# Antibody Fv edits against an ArsR/SmtB family metalloregulator

Target, an ArsR/SmtB family transcription factor from Pseudomonadota (residues unprefixed): MDMKQMEKNSAQAVTVLKAMANERRLQILCLLLETELSVGQLSQQLDLSQSALSQHLAWLRRDGLVDTRKEAQTVYYSLKSREVKALIAVLHQLYCE

Starting Fv (heavy chain H:, light chain L:, each numbered sequentially): VH: QVQLQQSGAELVRPGTSVKISCKASGYNFIRYSMGWVKQRPGHGLEWIGDILPGIGLTNYNEKFKGKATLTADTSSSTAYMQLSSLTSEDSAVYFCATGKLSLKYWGQGTTLTVSS VL: DIQMTQSSSSFSVSLGDRTTITCKASEDVYGVVAWFQQKPGNAPRLLISGFGRLQTGVPSRFSGSGSGKDYTLSITSLQTEDVATYYCQQSLVKPVTFGGGTKLEIK

Predicted starting complex, target first:
């Protein structure tokens, strides 16, 4: 891997790490590890207001950690990539299992 | 300690349905998915699907949609799998298993025999 | 769906030898591969969870490695109790899929 690619990869990784550096955002990402979930489903699981949850989801979406899909009137969130899934999986293995 | 206790062996006729239970203890039942796995003699392991009991959310392997129905009763910490329209190809050992990414804890298995 | 392929259906190995069991994914699974041991009449036993993590109570002669699409389970100093069938599994993408299994036998 040359130096230009290392710098680009480091910037991308730092963006992901910064977005994850919050207890609530990390909890959201862990819930999404298995399946997509709506804001209501996430709110129920985390005991958070939908407005507080929406702010965290907006951060995660802005920084490329989650994607959205609409079905009828409901918006579902999912982890954006297999790379994000794999990172959350390793954190779960180290700290939650 | 985590334990998954499955209902006993079933001998049933083709065309009927059966419901296999998996009673969980020793962990937070509503926070972890319960998966179901099929194993026929001489065959490998097939993931059927899972259920997240806290919200009732199910994921099915497409191969088993219409065959398997997964439910959970949070008050009794029991997961269920119903298999419908049984044929001889449904004769197998069925396991429940739990864990977030890895199926760490397994039930003892339930043998289903579909016989005419 | 991601296929997990174990190219060998069985091995015969001498006691005390080292052996490896291989598993190839049809797509990159980023290390989210688990290994199970199953003896006749029993449920599968998780040996190695994702990223090569050895499970509590599993002997240290077992190890998992690999990246991308190619993963291995290594057993050093084979013991008689290691006679079993071994399955790999990916759980990065649903449906969760298993390899076809590799039966380990003693010469």
């Amino acid at each position: 891997m040359d130096m230009k690619q290392m710098e680009k990869n480091s910037a991308q990784a730092v963006t992901v790490l910064k977005a994850m550096a919050n207890e609530r955002r990390l909890q959201i990402l862990c819930l999404l590890l298995e399946t997509e979930l709506s804001v209501g489903q996430l709110s129920q699981q985390l005991d958070l207001s939908q407005s507080a949850l929406s702010q965290h989801l907006a951060w995660l979406r802005r920084d490329g950690l989650v994607d959205t899909r609409k079905e009828a009137q409901t918006v579902y969130y999912s982890l954006k990539s297999r790379e994000v899934k794999a990172l959350i999986a390793v954190l779960h293995q180290l700290y939650c299992e | 300690q985590v334990q998954l206790q499955q209902s006993g062996a079933e001998l049933v006729r083709p065309g009927t349905s059966v419901k296999i239970s998996c009673k969980a203890s020793g962990y937070n039942f509503i926070r972890y998915s319960m998966g179901w796995v099929k194993q026929r003699p001489g065959h490998g392991l097939e993931w059927i699907g899972d259920i997240l009991p806290g919200i009732g959310l199910t994921n099915y392997n497409e191969k088993f949609k219409g065959k398997a129905t997964l439910t959970a009763d949070t008050s009794s910490s029991t997961a269920y799998m119903q298999l419908s329209s049984l044929t001889s190809e449904d004769s197998a050992v069925y396991f429940c298993a739990t864990g977030k990414l890895s199926l760490k804890y397994w039930g003892q298995g339930t043998t289903l025999t579909v016989s005419s | 769906d991601i296929q997990m392929t174990q190219s060998s259906s069985s091995f015969s190995v001498s006691l005390g030898d080292r052996t490896t069991i291989t598993c190839k994914a049809s797509e990159d699974v980023y290390g989210v591969v688990a290994w199970f041991q199953q003896k006749p009449g029993n449920a599968p036993r998780l040996l190695i969870s994702g990223f090569g993590r050895l499970q509590t109570g599993v002997p240290s002669r077992f190890s998992g490695s690999g990246s991308g699409k190619d993963y291995t389970l290594s057993i050093t100093s084979l013991q008689t109790e290691d006679v079993a069938t071994y399955y790999c599994q990916q759980s990065l993408v649903k449906p969760v899929t298993f390899g076809g299994g590799t039966k380990l036998e003693i010469k």

All structures and outcomes here come from computation, not from experiment.

## The central patch and the loop beside Gln93

Problem: The parent sequence, meaning the best design so far, begins as this Fv. What follows from glutamate in place of H:Leu101, tryptophan in place of H:Ser102, lysine in place of L:Asp28 and tyrosine in place of L:Leu92?

Solution: The mutant ranks far worse and is discarded. In the parent sequence, H:Leu101 rests against Leu33 and Ala89, and L:Leu92 against Arg82, Lys85 and Ala86, while the other two only graze the target. Disturbing the leucines is the likely cause, though the mutant cannot be placed reliably.

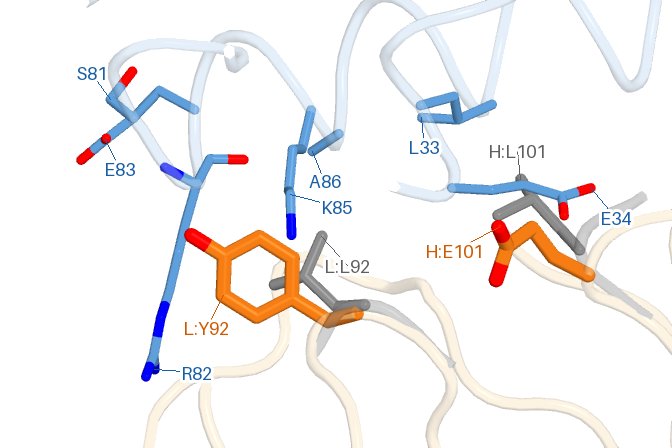
Tyrosine in place of L:Leu92 and glutamate in place of H:Leu101, overlaid on the parent sequence's pose near Leu33, Arg82 and Lys85 (old side chains gray, new orange, target blue). Throughout, dashed lines are the polar contacts of just the one model drawn; only those that persist from model to model count as bonds in the text.

Problem: What about glutamate in place of H:Tyr32, aspartate in place of H:Asn59, and tyrosine in place of both L:Phe51 and L:Arg53?

Solution: Predicted affinity is about the same, so the parent sequence stays. L:Tyr51 still covers Ala89 and Val90 and adds a hydrogen bond to Ala86's backbone, perhaps offsetting the lost bond from L:Arg53 to Gln93's backbone. Both heavy-chain positions remain marginal.

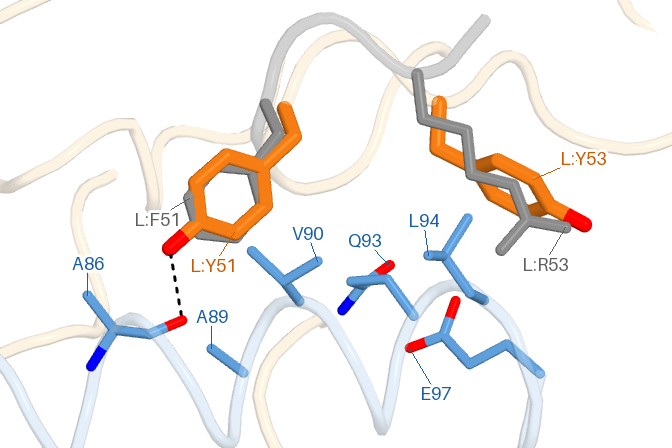
Tyrosine in place of L:Phe51 and L:Arg53, near Ala86, Val90 and Gln93.

Problem: How does arginine in place of L:Gly50 fare?

Solution: It is expected to hurt and is dropped. The glycine just reaches Gln93, so a long side chain may lack room, but the mutant's binding geometry is uncertain.

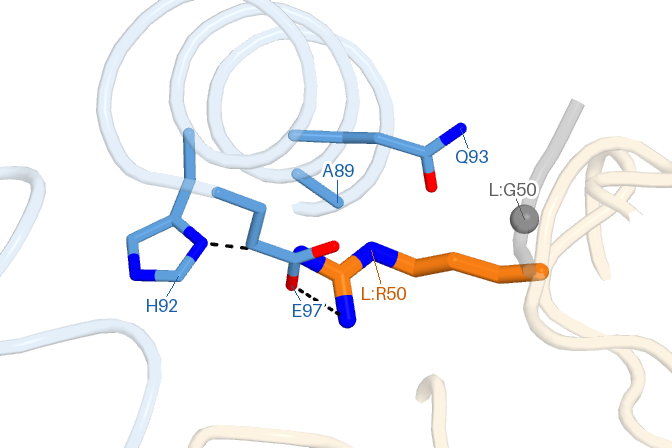
Arginine in place of L:Gly50, near His92 and Gln93.

Problem: And arginine in place of the framework residue L:Ser49?

Solution: The mutant ranks about level and is not kept. Gln93 loses its hydrogen bonds to both L:Ser49 and L:Arg53, suggesting that neither is essential.

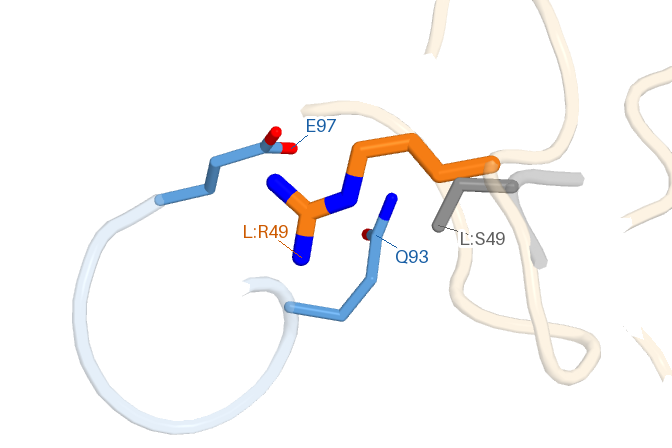
Arginine in place of L:Ser49, near Gln93 and Glu97.

## Around Arg82

Problem: What comes of alanine in place of H:Leu52 and glutamate in place of L:Asp28?

Solution: The pair is computed to be neutral and is left out. Alanine gives up a faint contact with Gln45, while glutamate, like aspartate, only brushes Arg82.

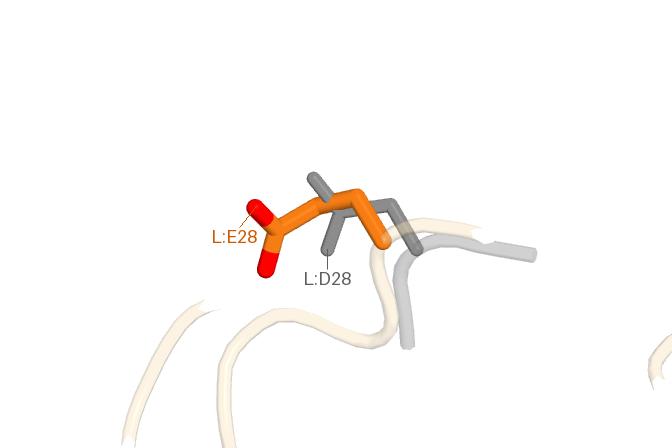
Glutamate in place of L:Asp28, with no target residue close enough to draw.

Problem: What does aspartate in place of L:Leu92 do?

Solution: Predicted affinity is far lower, so leucine stays. Although Arg82 and Lys85 are positive, leucine probably fits against their hydrocarbon stems and Ala86, where a short carboxylate would be costly to bury. No dependable model of the mutant complex confirms this.

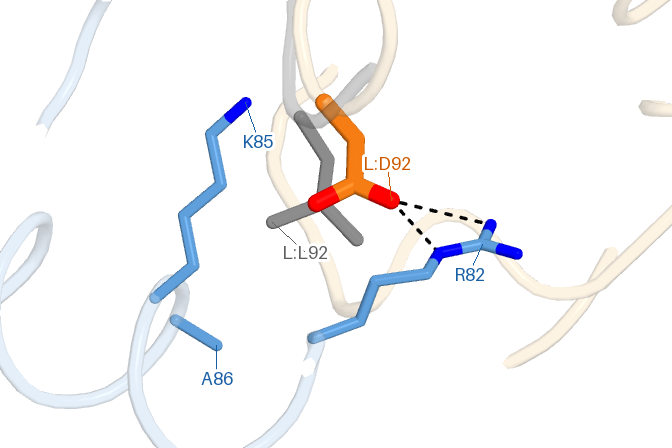
Aspartate in place of L:Leu92, near Arg82, Lys85 and Ala86.

Problem: How does proline in place of L:Glu27 compare?

Solution: It scores alongside the parent sequence, which stands. A salt bridge to Arg82 becomes simple packing, and new backbone hydrogen bonds, from L:Asp28 to Arg82 and L:Gly50 to Gln93, may compensate.

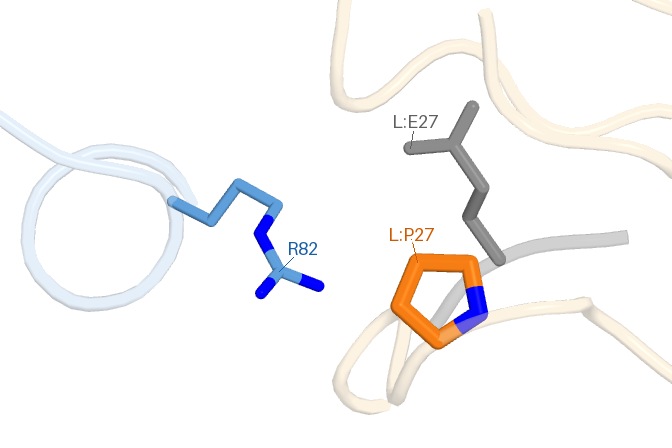
Proline in place of L:Glu27, beside Arg82.

Problem: And aspartate in place of L:Glu27?

Solution: Predicted affinity hardly moves, and glutamate remains. The shorter acid preserves the salt bridge and lies against Arg82, while L:Val32 loses contact with Ala86.

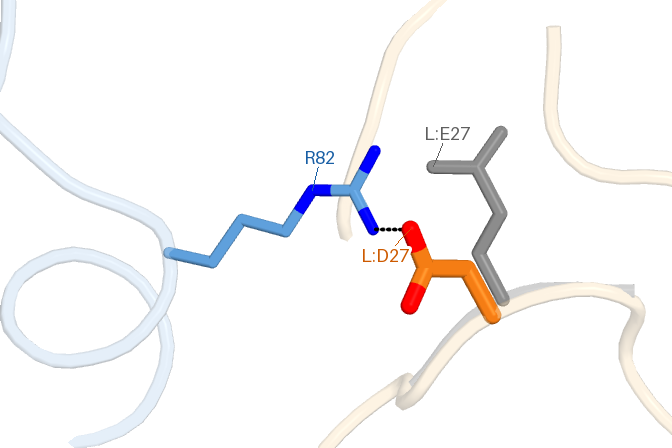
Aspartate in place of L:Glu27, beside Arg82.

Problem: What results from histidine in place of H:Ser102, phenylalanine in place of L:Tyr30, serine in place of L:Arg53 and glutamine in place of L:Val93?

Solution: The mutant ranks about the same and is set aside. L:Phe30 keeps the ring's packing but cannot hydrogen-bond to Glu83, and L:Ser53 loses the bond to Gln93. New bonds, including one from L:Gln93 to Arg82, may balance these losses.

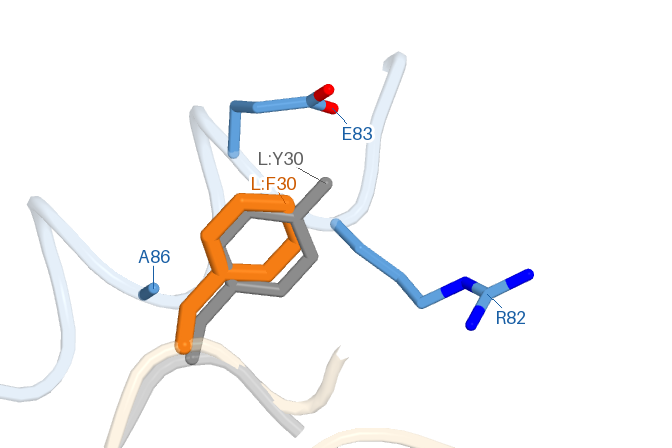
Phenylalanine in place of L:Tyr30, near Arg82, Glu83 and Ala86.

## From Glu34 across to Ala89

Problem: What happens with phenylalanine in place of L:Lys94?

Solution: The edit is expected neither to help nor to hurt, and is not adopted. The ring leans on Glu34, apparently a fair exchange for lysine's hydrogen bond to that residue's backbone.

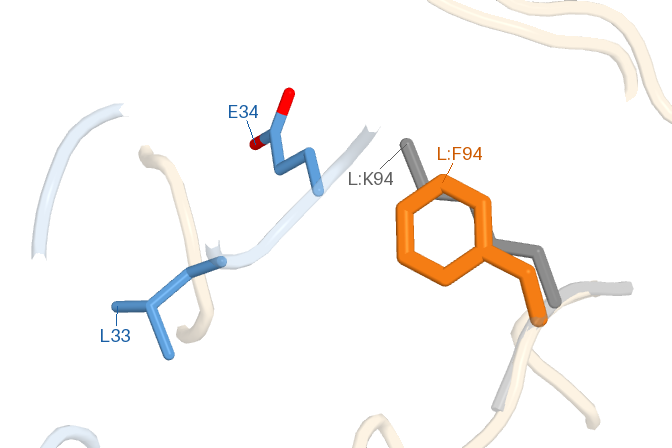
Phenylalanine in place of L:Lys94, near Leu33 and Glu34.

Problem: What about lysine in place of H:Ser33, glutamate in place of H:Ile55, phenylalanine in place of H:Leu101 and tyrosine in place of L:Gly50?

Solution: This mutant scores below the parent sequence and is dropped. H:Lys33 bonds to Glu34's backbone, H:Glu55 bonds to Gln41 but leaves Gln45, and H:Phe101 keeps leucine's partners. L:Tyr50 merely skims Gln93. Meanwhile H:Lys100 comes off Glu34 and L:Ser49 loses its bond to Gln93, so the added bulk may displace neighbors.

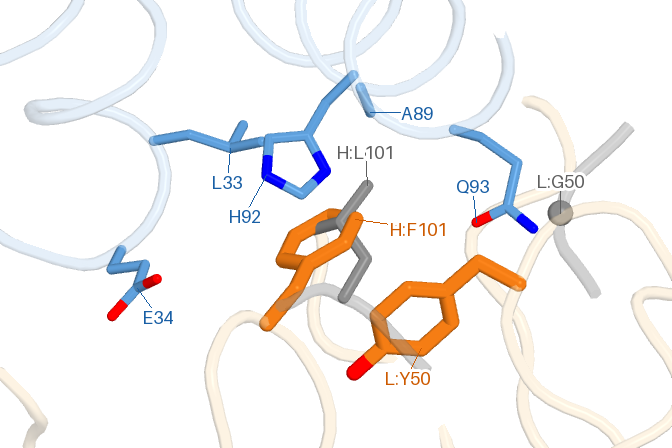
Phenylalanine in place of H:Leu101 and tyrosine in place of L:Gly50, near Leu33, Ala89 and Gln93.

Problem: How do leucine in place of L:Glu27, methionine in place of L:Phe51, and arginine in place of both L:Gly50 and L:Lys94 fare?

Solution: The set is computed to be unfavorable and is rejected. Its contacts cannot be modelled with confidence. L:Arg50 ranks worse even alone, and removing the ring from Ala89, Val90 and Gln93 may also matter.

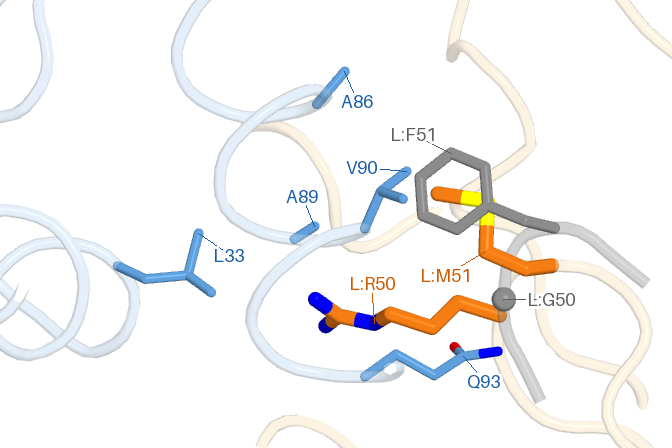
Methionine in place of L:Phe51 and arginine in place of L:Gly50, near Ala89, Val90 and Gln93.

Problem: What follows from isoleucine in place of H:Gly54, glutamate in place of L:Gly50, methionine in place of L:Phe51 and tyrosine in place of L:Arg53?

Solution: The mutant scores far below the parent sequence, which is retained. Three adjacent residues facing Gln93 change together, and without a trustworthy structure no single edit can be blamed. Still, arginine, tyrosine and glutamate in place of L:Gly50 all appear only in lower-ranking mutants.

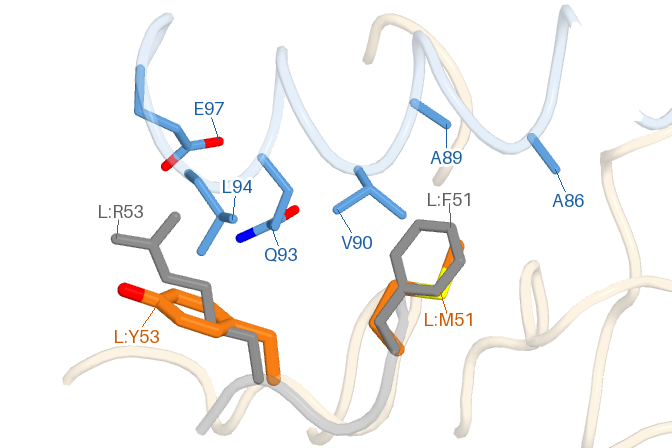
Methionine in place of L:Phe51 and tyrosine in place of L:Arg53, near Val90, Gln93 and Leu94.

## Glu83 and the stretch from Thr35 to Asp47

Problem: What comes of arginine in place of H:Gly54 and lysine in place of L:Tyr30?

Solution: Predicted affinity is higher, and this becomes the parent sequence. Where glycine scarcely met Gln45, H:Arg54 lies along Gln44 and Gln45, bonds to Gln44's backbone and forms a salt bridge with Asp47. L:Lys30 gives up contact with Arg82 but turns the hydrogen bond with Glu83 into a salt bridge. Charge pairing probably contributes, though the two edits' shares cannot be separated.

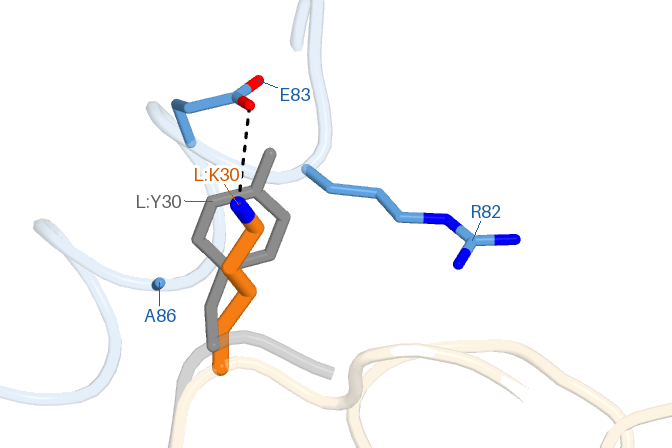
Lysine in place of L:Tyr30, near Arg82, Glu83 and Ala86.

Problem: What about histidine in place of H:Leu57, with leucine in place of H:Arg31, H:Gly56 and L:Lys30?

Solution: The combination is computed to be neutral and is not kept. H:His57 gains hydrogen bonds to Thr35 and Gln41 and contact with Leu37. These may offset the lost salt bridges from H:Arg31 to Asp47 and L:Lys30 to Glu83. H:Leu56 finds no lasting partner.

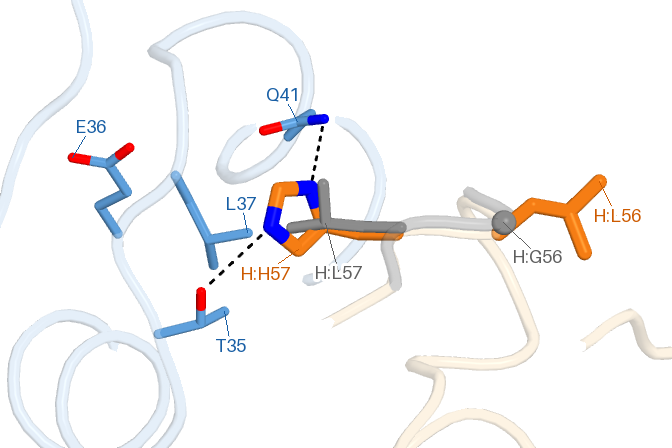
Histidine in place of H:Leu57 and leucine in place of H:Gly56, near Thr35, Leu37 and Gln41.

Problem: How does valine in place of H:Leu57 compare?

Solution: It ranks better and joins the parent sequence. Packing shifts from Thr35 to Leu37 and Gln41, and H:Ile30 gains a backbone hydrogen bond to Gln45. The shorter, branched side chain may let the heavy chain settle more snugly.

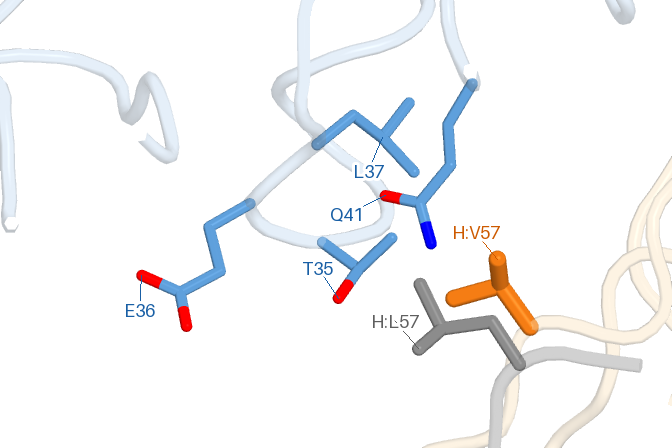
Valine in place of H:Leu57, near Thr35, Leu37 and Gln41.

Problem: What results from lysine in place of both H:Arg31 and L:Arg53, glutamine in place of H:Ser33 and valine in place of H:Ile55?

Solution: Together they are expected to help, and all are kept. H:Gln33 trades a hydrogen bond with Glu34 for packing. H:Val55 holds Gln41 and Gln44 but releases Gln45, which H:Leu52 now meets, and H:Val57 adds Thr35. L:Lys53 keeps the bond to Gln93's backbone but leaves Leu94, and H:Lys31 stays peripheral. A closer heavy-chain fit is plausible, but no edit is isolated.

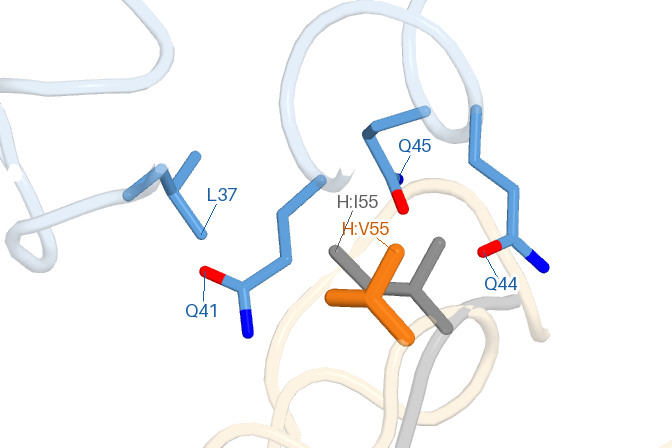
Valine in place of H:Ile55, near Gln41, Gln44 and Gln45.

## The whole interface

The best design overall ranks far better than the start and has a confidently predicted interface: VH: QVQLQQSGAELVRPGTSVKISCKASGYNFIKYQMGWVKQRPGHGLEWIGDILPRVGVTNYNEKFKGKATLTADTSSSTAYMQLSSLTSEDSAVYFCATGKLSLKYWGQGTTLTVSS VL: DIQMTQSSSSFSVSLGDRTTITCKASEDVKGVVAWFQQKPGNAPRLLISGFGKLQTGVPSRFSGSGSGKDYTLSITSLQTEDVATYYCQQSLVKPVTFGGGTKLEIK

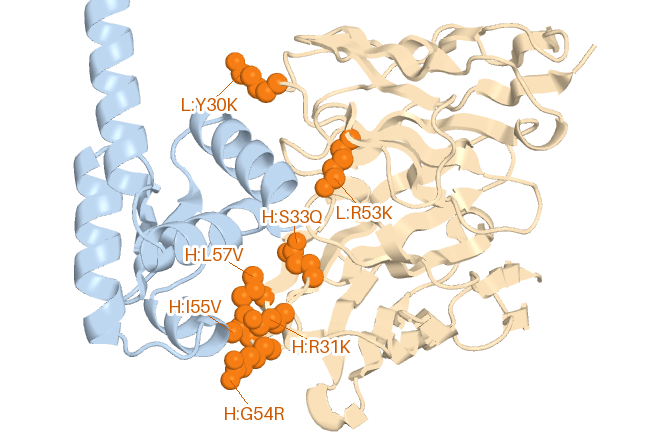
The final complex, with the target pale blue, the binder pale orange and side chains that differ from the start as orange spheres.

The predictions favor a nonpolar center: L:Leu92 against Arg82, Lys85 and Ala86, H:Leu101 against Leu33 and Ala89, and an aromatic ring such as L:Phe51 over Ala89 and Val90. Around it, they favor long positive side chains, with H:Arg54 reaching Asp47 and L:Lys30 reaching Glu83, although these were introduced only as a pair. Near Leu37 and Gln41 they prefer compact nonpolar residues, most clearly H:Val57 and possibly H:Val55.

The polar contacts of L:Glu27, L:Ser49, L:Lys53 and L:Lys94 appear replaceable. The predictions argue against an acid in place of L:Leu92, against adding a large side chain at L:Gly50 and, less certainly, against putting a charge at H:Leu101 or removing the ring of L:Phe51.